User: The target is thymidine kinase from Bacillota: MAKLYFRYGTMNSGKSIEVLRVAHNYEEQGKKVLLFTPAVDYRDGVGTVASRIGMRKEGIVIDDQLDMVALAAKERPKCILIDEAQFLNKQQVLQLTEITDTLGIPVIAYGLRADFMAQLFEGSYHLLAWADKIEEIKTVCWYCDRKATMNMRLEDGRPVFEGEQIQIGGNESYLPVCRKCYSSKKKQAHIL

The starting minibinder is: MTNTETLSELKRQAQALPLSAGELNKLVETFSEGLSMGEDEQGPGVEAARQVLARARARIRAAQ

Here is the predicted structure of the unmutated complex.
């Protein structure tokens, strides 16, 4: 039975290589896959999923006009992959459920769960409610050996805990951190 | 030395350097990708992380 998966990780958690590995596994078996990315200029050029170790794949850009159900019905892929799924809106998440339920095509949505302020993204909120399977992409905390579960944003080398959920350009960086380290850095920032 | 142990050493080396935001983002994602691939000491992920550090050291040295 076709299922909708939500696989979430932190920023810089190796999510892109997981997407590319799944696409590669299908294509090695001669199975067609479609890869979608939302129309948000966030990291690499629009429409491309790339890893830092050199793997890449062209994706289909999701904008407000794209009907993913109609495209899936036309193309008949064996699997659909979504990158940056945290940027989906509710209607786009409902399209993914329709693809699984009416077309019988499995959908794997990859993205973040929460932003650097620990607030859910809209797409993540709806995927947590609608997905059949919810799975964590694991990585290690930057400051210790615990599992990273939080996104910490740095601006000018300093942790920040308030601001815009989506920031385009600038000098920010993101660290995968455990909740203990996240809370510790947040407490220190409030003392300043 | 296992892949996890090698990447932990590269993480310690990176933490000792005044990396730019771009360098840090690239290194952290490369490090996470290496962990997810379970690569050994000579794997593409470990080599990519070494190259990011080498370029960062060259930049830092040139700025001194």
């Amino acid at each position: 039975m076709a299922k909708l998966y939500f696989r979430y990780g932190t920023m810089n958690s190796g999510k892109s290589i997981e997407v590319l590995r799944v696409a590669h596994n299908y294509e090695e078996q001669g199975k067609k896959v479609l890869l979608f990315t939302p129309a948000v200029d966030y990291r690499d050029g629009v429409g491309t999923v790339a890893s830092r170790i050199g793997m890449r794949k062209e994706g289909i850009v999701i904008d407000d006009q794209l009907d993913m159900v109609a495209l899936a019905a036309k193309e008949r892929p064996k699997c659909i992959l979504i990158d940056e799924a945290q940027f989906l809106n509710k209607q786009q998440v409902l399209q993914l459920t329709e693809i699984t339920d009416t077309l019988g095509i499995p959908v794997i949505a990859y993205g973040l769960r929460a932003d650097f302020m620990a607030q859910l993204f809209e797409g993540s909120y709806h995927l947590l409610a609608w997905a059949d399977k919810i799975e964590e992409i694991k990585t290690v905390c930057w400051y210790c050996d615990r599992k990273a579960t939080m996104n910490m944003r740095l601006e000018d080398g300093r942790p920040v805990f308030e601001g815009e959920q989506i920031q385009i350009g600038g000098n920010e960086s993101y660290l995968p951190v455990c909740r203990k380290c996240y809370s510790s850095k947040k407490k220190q920032a409030h003392i300043l | 030395m296992t892949n996890t142990e090698t990447l932990s050493e590269l993480k310690r080396q990176a933490q000792a350097l005044p990396l730019s935001a771009g360098e840090l983002n690239k290194l952290v994602e490369t490090f996470s990708e290496g962990l997810s691939m379970g690569e050994d000491e000579q794997g593409p992920g470990v080599e990519a992380a070494r190259q990011v550090l080498a370029r960062a050291r060259a930049r830092i040295r040139a700025a001194q």

Reply: Every structure here, and every gain, loss or lack of change, is computed rather than measured.

User: What does K26E/S32Y do in the binder's second helix?

Reply: The pair is predicted to be very helpful and becomes the template, the design that further substitutions build on. Binder S32 hydrogen-bonds to target T139 and the N12 backbone. The larger Y32 lies against target N12, T139, V140, W142 and P176, and hydrogen-bonds to the V140 and W142 backbones. Binder position 26 still touches target R52, where a negative charge plausibly suits better. This mutant cannot divide the credit between the substitutions.

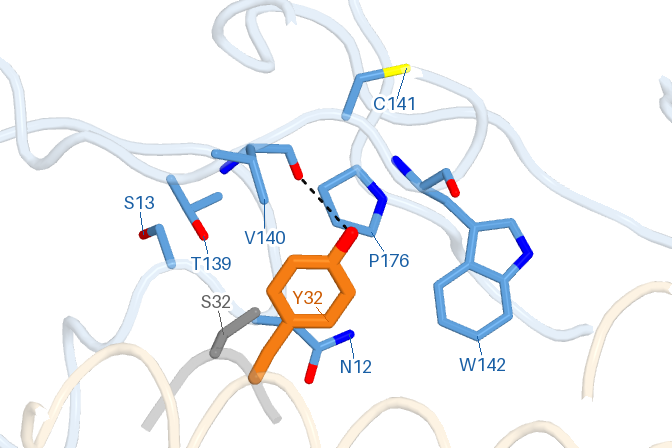
S32Y is shown with target N12, T139, V140, W142 and P176, with the old side chain gray, the new one orange and target residues blue. Throughout, dashed lines are the polar contacts of just the one model drawn; the discussion ignores those that don't recur across predictions.

User: What about Y32Q?

Reply: It is predicted to be very harmful. Glutamine keeps the hydrogen bond to the target's V140 backbone and touches S13 and T139, but gives up W142 and P176. That suggests the ring's reach and breadth matter.

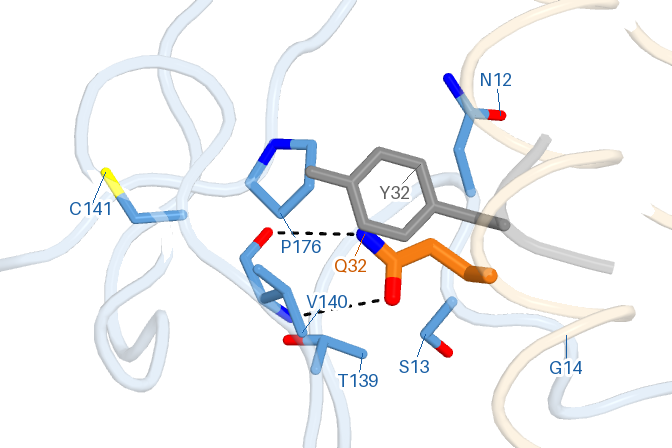
Y32Q is shown with target S13, T139, V140 and P176.

User: And A14L, in the first helix?

Reply: The prediction is strongly harmful. Alanine and leucine both rest against target W142, so the contacts do not explain it. There may be too little room for a larger side chain.

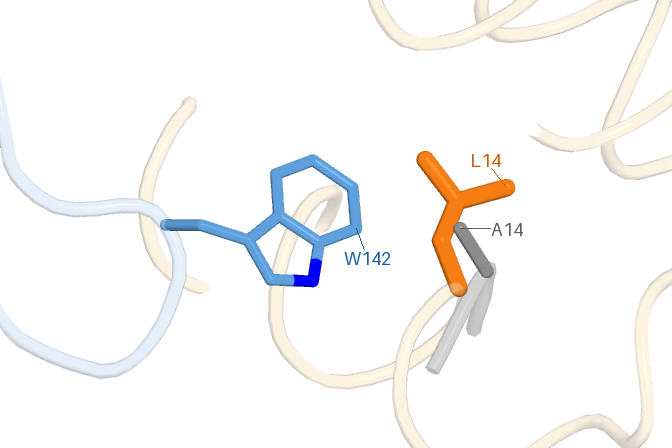
A14L appears beside target W142.

User: How does Y32H fare?

Reply: This mutant is predicted to be very harmful, with no reliable placement on the target. Histidine is aromatic but shorter than tyrosine, and perhaps cannot reach the backbone around target V140 and W142 in the same way.

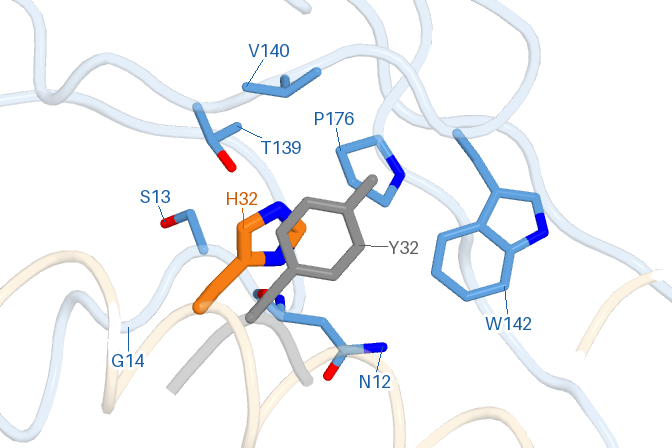
Y32H is drawn with target N12, T139, V140, W142 and P176.

User: What happens with Q15N?

Reply: It is predicted to be harmless, though no gain, so the template keeps Q15. This first-helix glutamine leans on target W142 and hydrogen-bonds to its backbone. Asparagine loses the packing but still forms a hydrogen bond with W142, which may suffice.

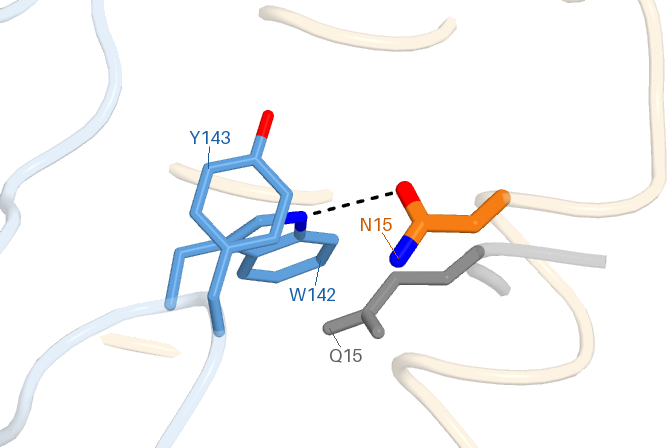
Q15N is shown beside target W142 and Y143.

User: And L35M, in the second helix?

Reply: That is predicted to be harmful. Leucine only grazes target V140, whereas methionine settles against it. The added contact does not account for the result, although ordering a more flexible side chain may carry a cost.

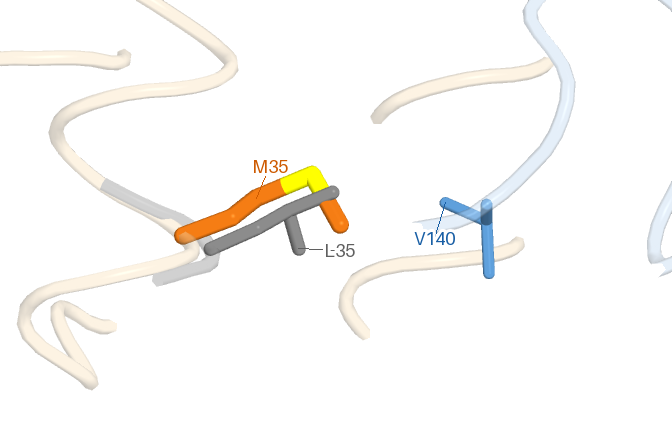
L35M appears next to target V140.

User: What does N25L do?

Reply: A very harmful effect is predicted. Binder N25, in the second helix, hydrogen-bonds to target S173 and the E172 backbone. Leucine's side chain cannot make such bonds, which may be why this mutant has no dependable binding arrangement.

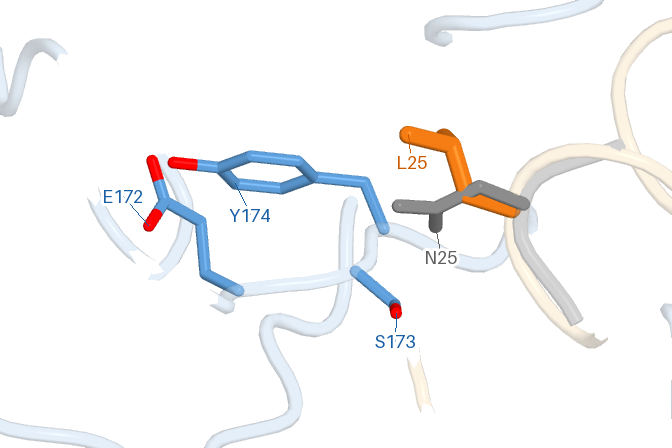
N25L, laid onto the template's pose, is shown with target E172, S173 and Y174.

User: How about L27F, on the same helix?

Reply: It is predicted to be helpful, and F27 joins the template. Both residues contact target W142, but an aromatic ring may fit the tryptophan better. Nearby, binder L24 gains contact with W142 and binder K11 hydrogen-bonds to its backbone, while binder A14 loses its packing there.

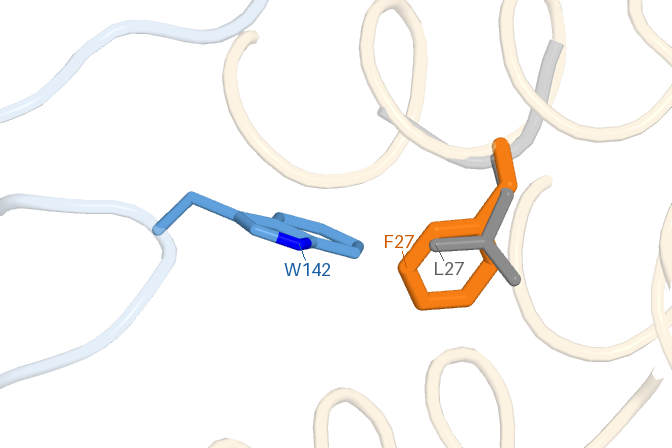
L27F is drawn beside target W142.

User: What comes of A14E/V28L?

Reply: Together they are predicted to be very harmful, leaving the binder's position uncertain. In the template, A14 just brushes target W142, while V28 nestles among target N12, W142 and L175. A charge beside the tryptophan, extra bulk at 28, or both could be responsible.

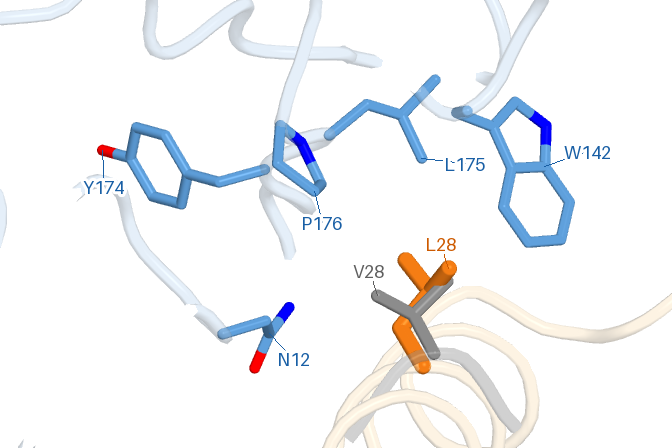
V28L is shown with target N12, W142 and L175.

User: And E26R/Y32I?

Reply: This pair is predicted to be strongly harmful. Isoleucine touches only target N12 and S13, losing tyrosine's hydrogen bonds. Binder position 26 hardly meets target R52 before or after, though arginine brings a like charge near it. The contacts point toward position 32, but neither substitution is isolated.

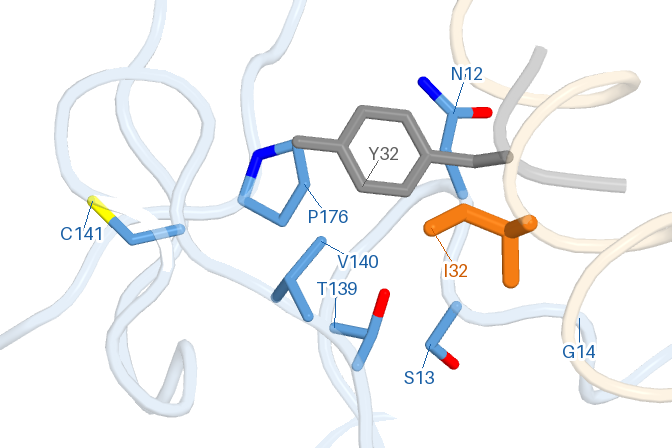
Y32I appears with target N12, S13, T139 and V140.

User: What does Y32Q do now that the template carries F27?

Reply: It is again predicted to be harmful, though less severely. As before, glutamine touches target S13 and T139 and bonds to the V140 backbone, but does not reach W142.

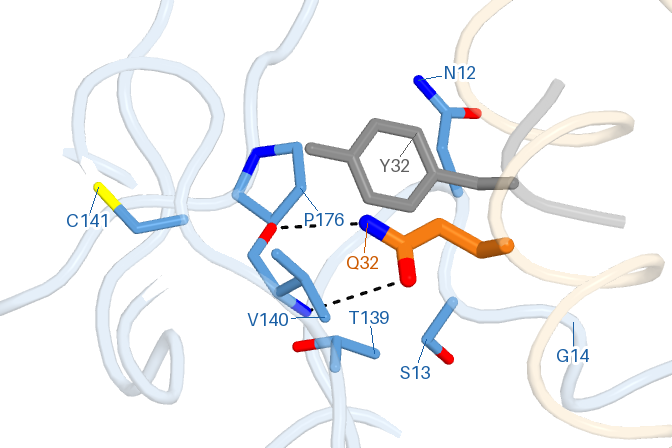
Y32Q is drawn with target S13, T139, V140 and P176.

User: What about Y32L?

Reply: Leucine is predicted to be very harmful here. It keeps contact with target N12 and P176 but loses T139, V140 and W142, hydrogen bonds included. Hydrophobic character alone seems insufficient.

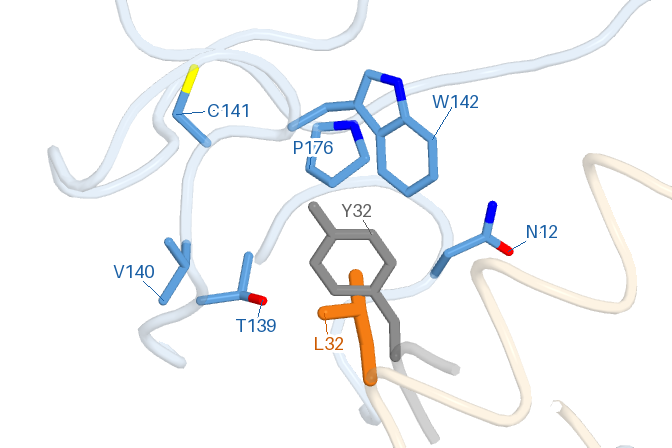
Y32L is shown with target N12, T139, V140, W142 and P176.

User: And Y32N?

Reply: That too is predicted to be very harmful. Asparagine behaves like the starting serine, touching target S13 and hydrogen-bonding to T139 and the N12 backbone. These nearer partners apparently cannot replace tyrosine's wider set.

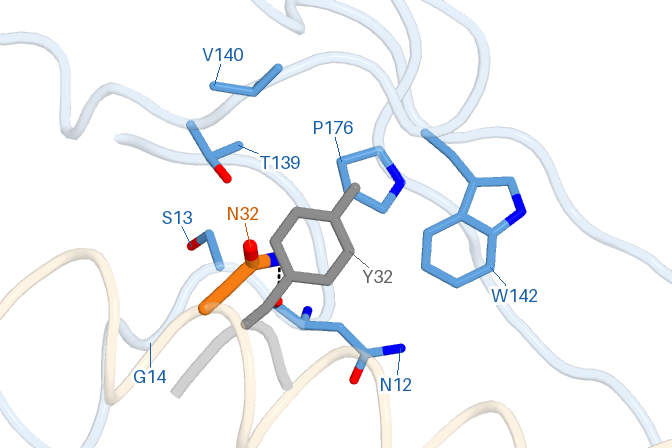
Y32N appears among target N12, S13, T139 and W142.

User: How does Y32Q/P44Q compare?

Reply: The combination is predicted to be harmless, about level with the template, which keeps Y32 and P44. Binder Q32 touches target S13, T139 and P176 and bonds to the V140 backbone, still missing W142. In the binder's third helix, P44 has no steady target contact, and Q44 only skims target I53. Since Y32Q alone is harmful on this template, P44Q seems to compensate, though so faint a contact hardly explains how.

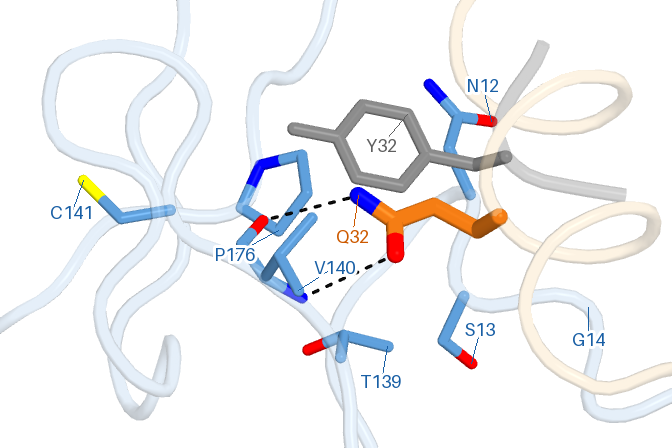
Y32Q, from the Y32Q/P44Q mutant, is shown with target S13, T139, V140 and P176.

User: What does V28W do?

Reply: It is predicted to be very harmful, and no convincing complex emerges. Valine fits among target N12, W142 and L175, where tryptophan is probably too large. Crowding would also be consistent with the mutant containing V28L.

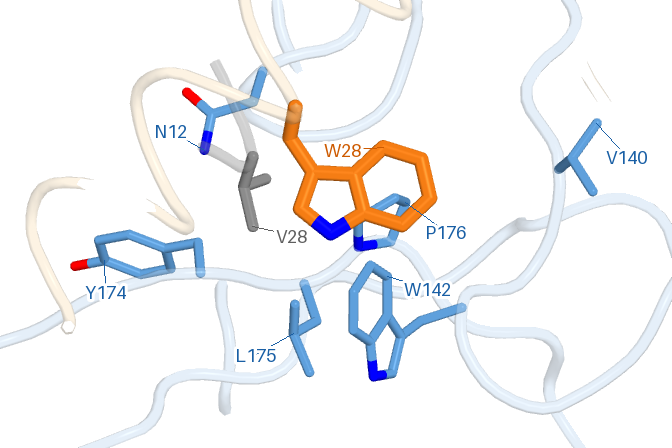
V28W is drawn with target N12, W142, L175 and P176.

User: And G38P, in the loop after the second helix?

Reply: This substitution is predicted to be helpful and enters the template. Glycine has no steady target contact, and proline only brushes target R21, but binder E41 gains a salt bridge to that arginine. Proline may stiffen the loop and so position E41. Meanwhile, binder K11 loses its hydrogen bond to the target's C141 backbone, and binder V28 loses contact with target N12.

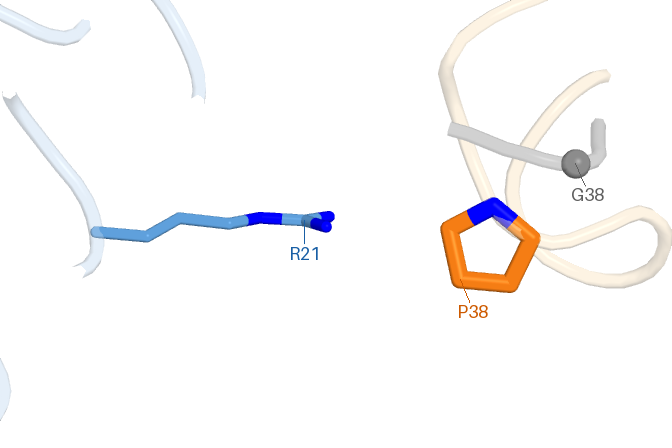
G38P is shown beside target R21.

User: Which design comes out best overall?

Reply: The one carrying K26E/L27F/S32Y/G38P, which is predicted to be far better than the start and has a confidently modelled interface: MTNTETLSELKRQAQALPLSAGELNEFVETFYEGLSMPEDEQGPGVEAARQVLARARARIRAAQ

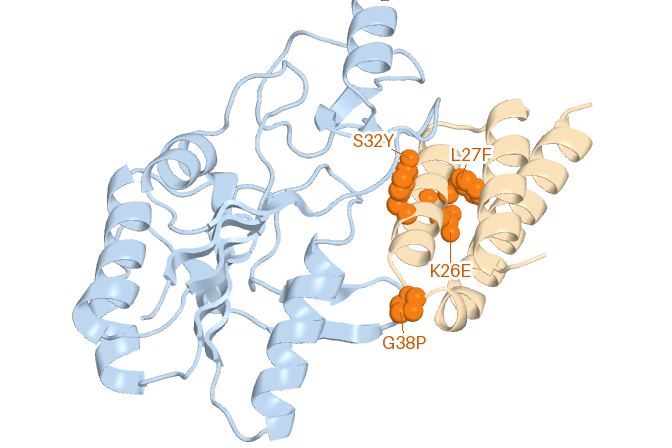
The whole final complex shows the target in pale blue and the binder in pale orange, with side chains that differ from the start as orange spheres.

User: What does this target want from a binder?

Reply: The predictions favor surrounding target W142 with binder K11, Q15, L24, F27, V28 and Y32. Tyrosine at 32 is the best-supported preference, combining broad packing with hydrogen bonds to the target backbone. Phenylalanine is preferred over leucine at 27, and either glutamine or asparagine serves at 15.

Around that core, the favored design pairs opposite charges: binder E26 and E29 with target R52, binder E41 with target R21, and binder K11 with target D145. Binder E33 hydrogen-bonds to the backbone of target R52 and I53, and binder M37 covers target I17, R21 and I53, with proline favored next to it at 38.

The predictions argue against smaller side chains at 32, added bulk at 14 or 28, and methionine at 35. They also favor asparagine over leucine at 25, even though N25 is not among the final design's main contacts.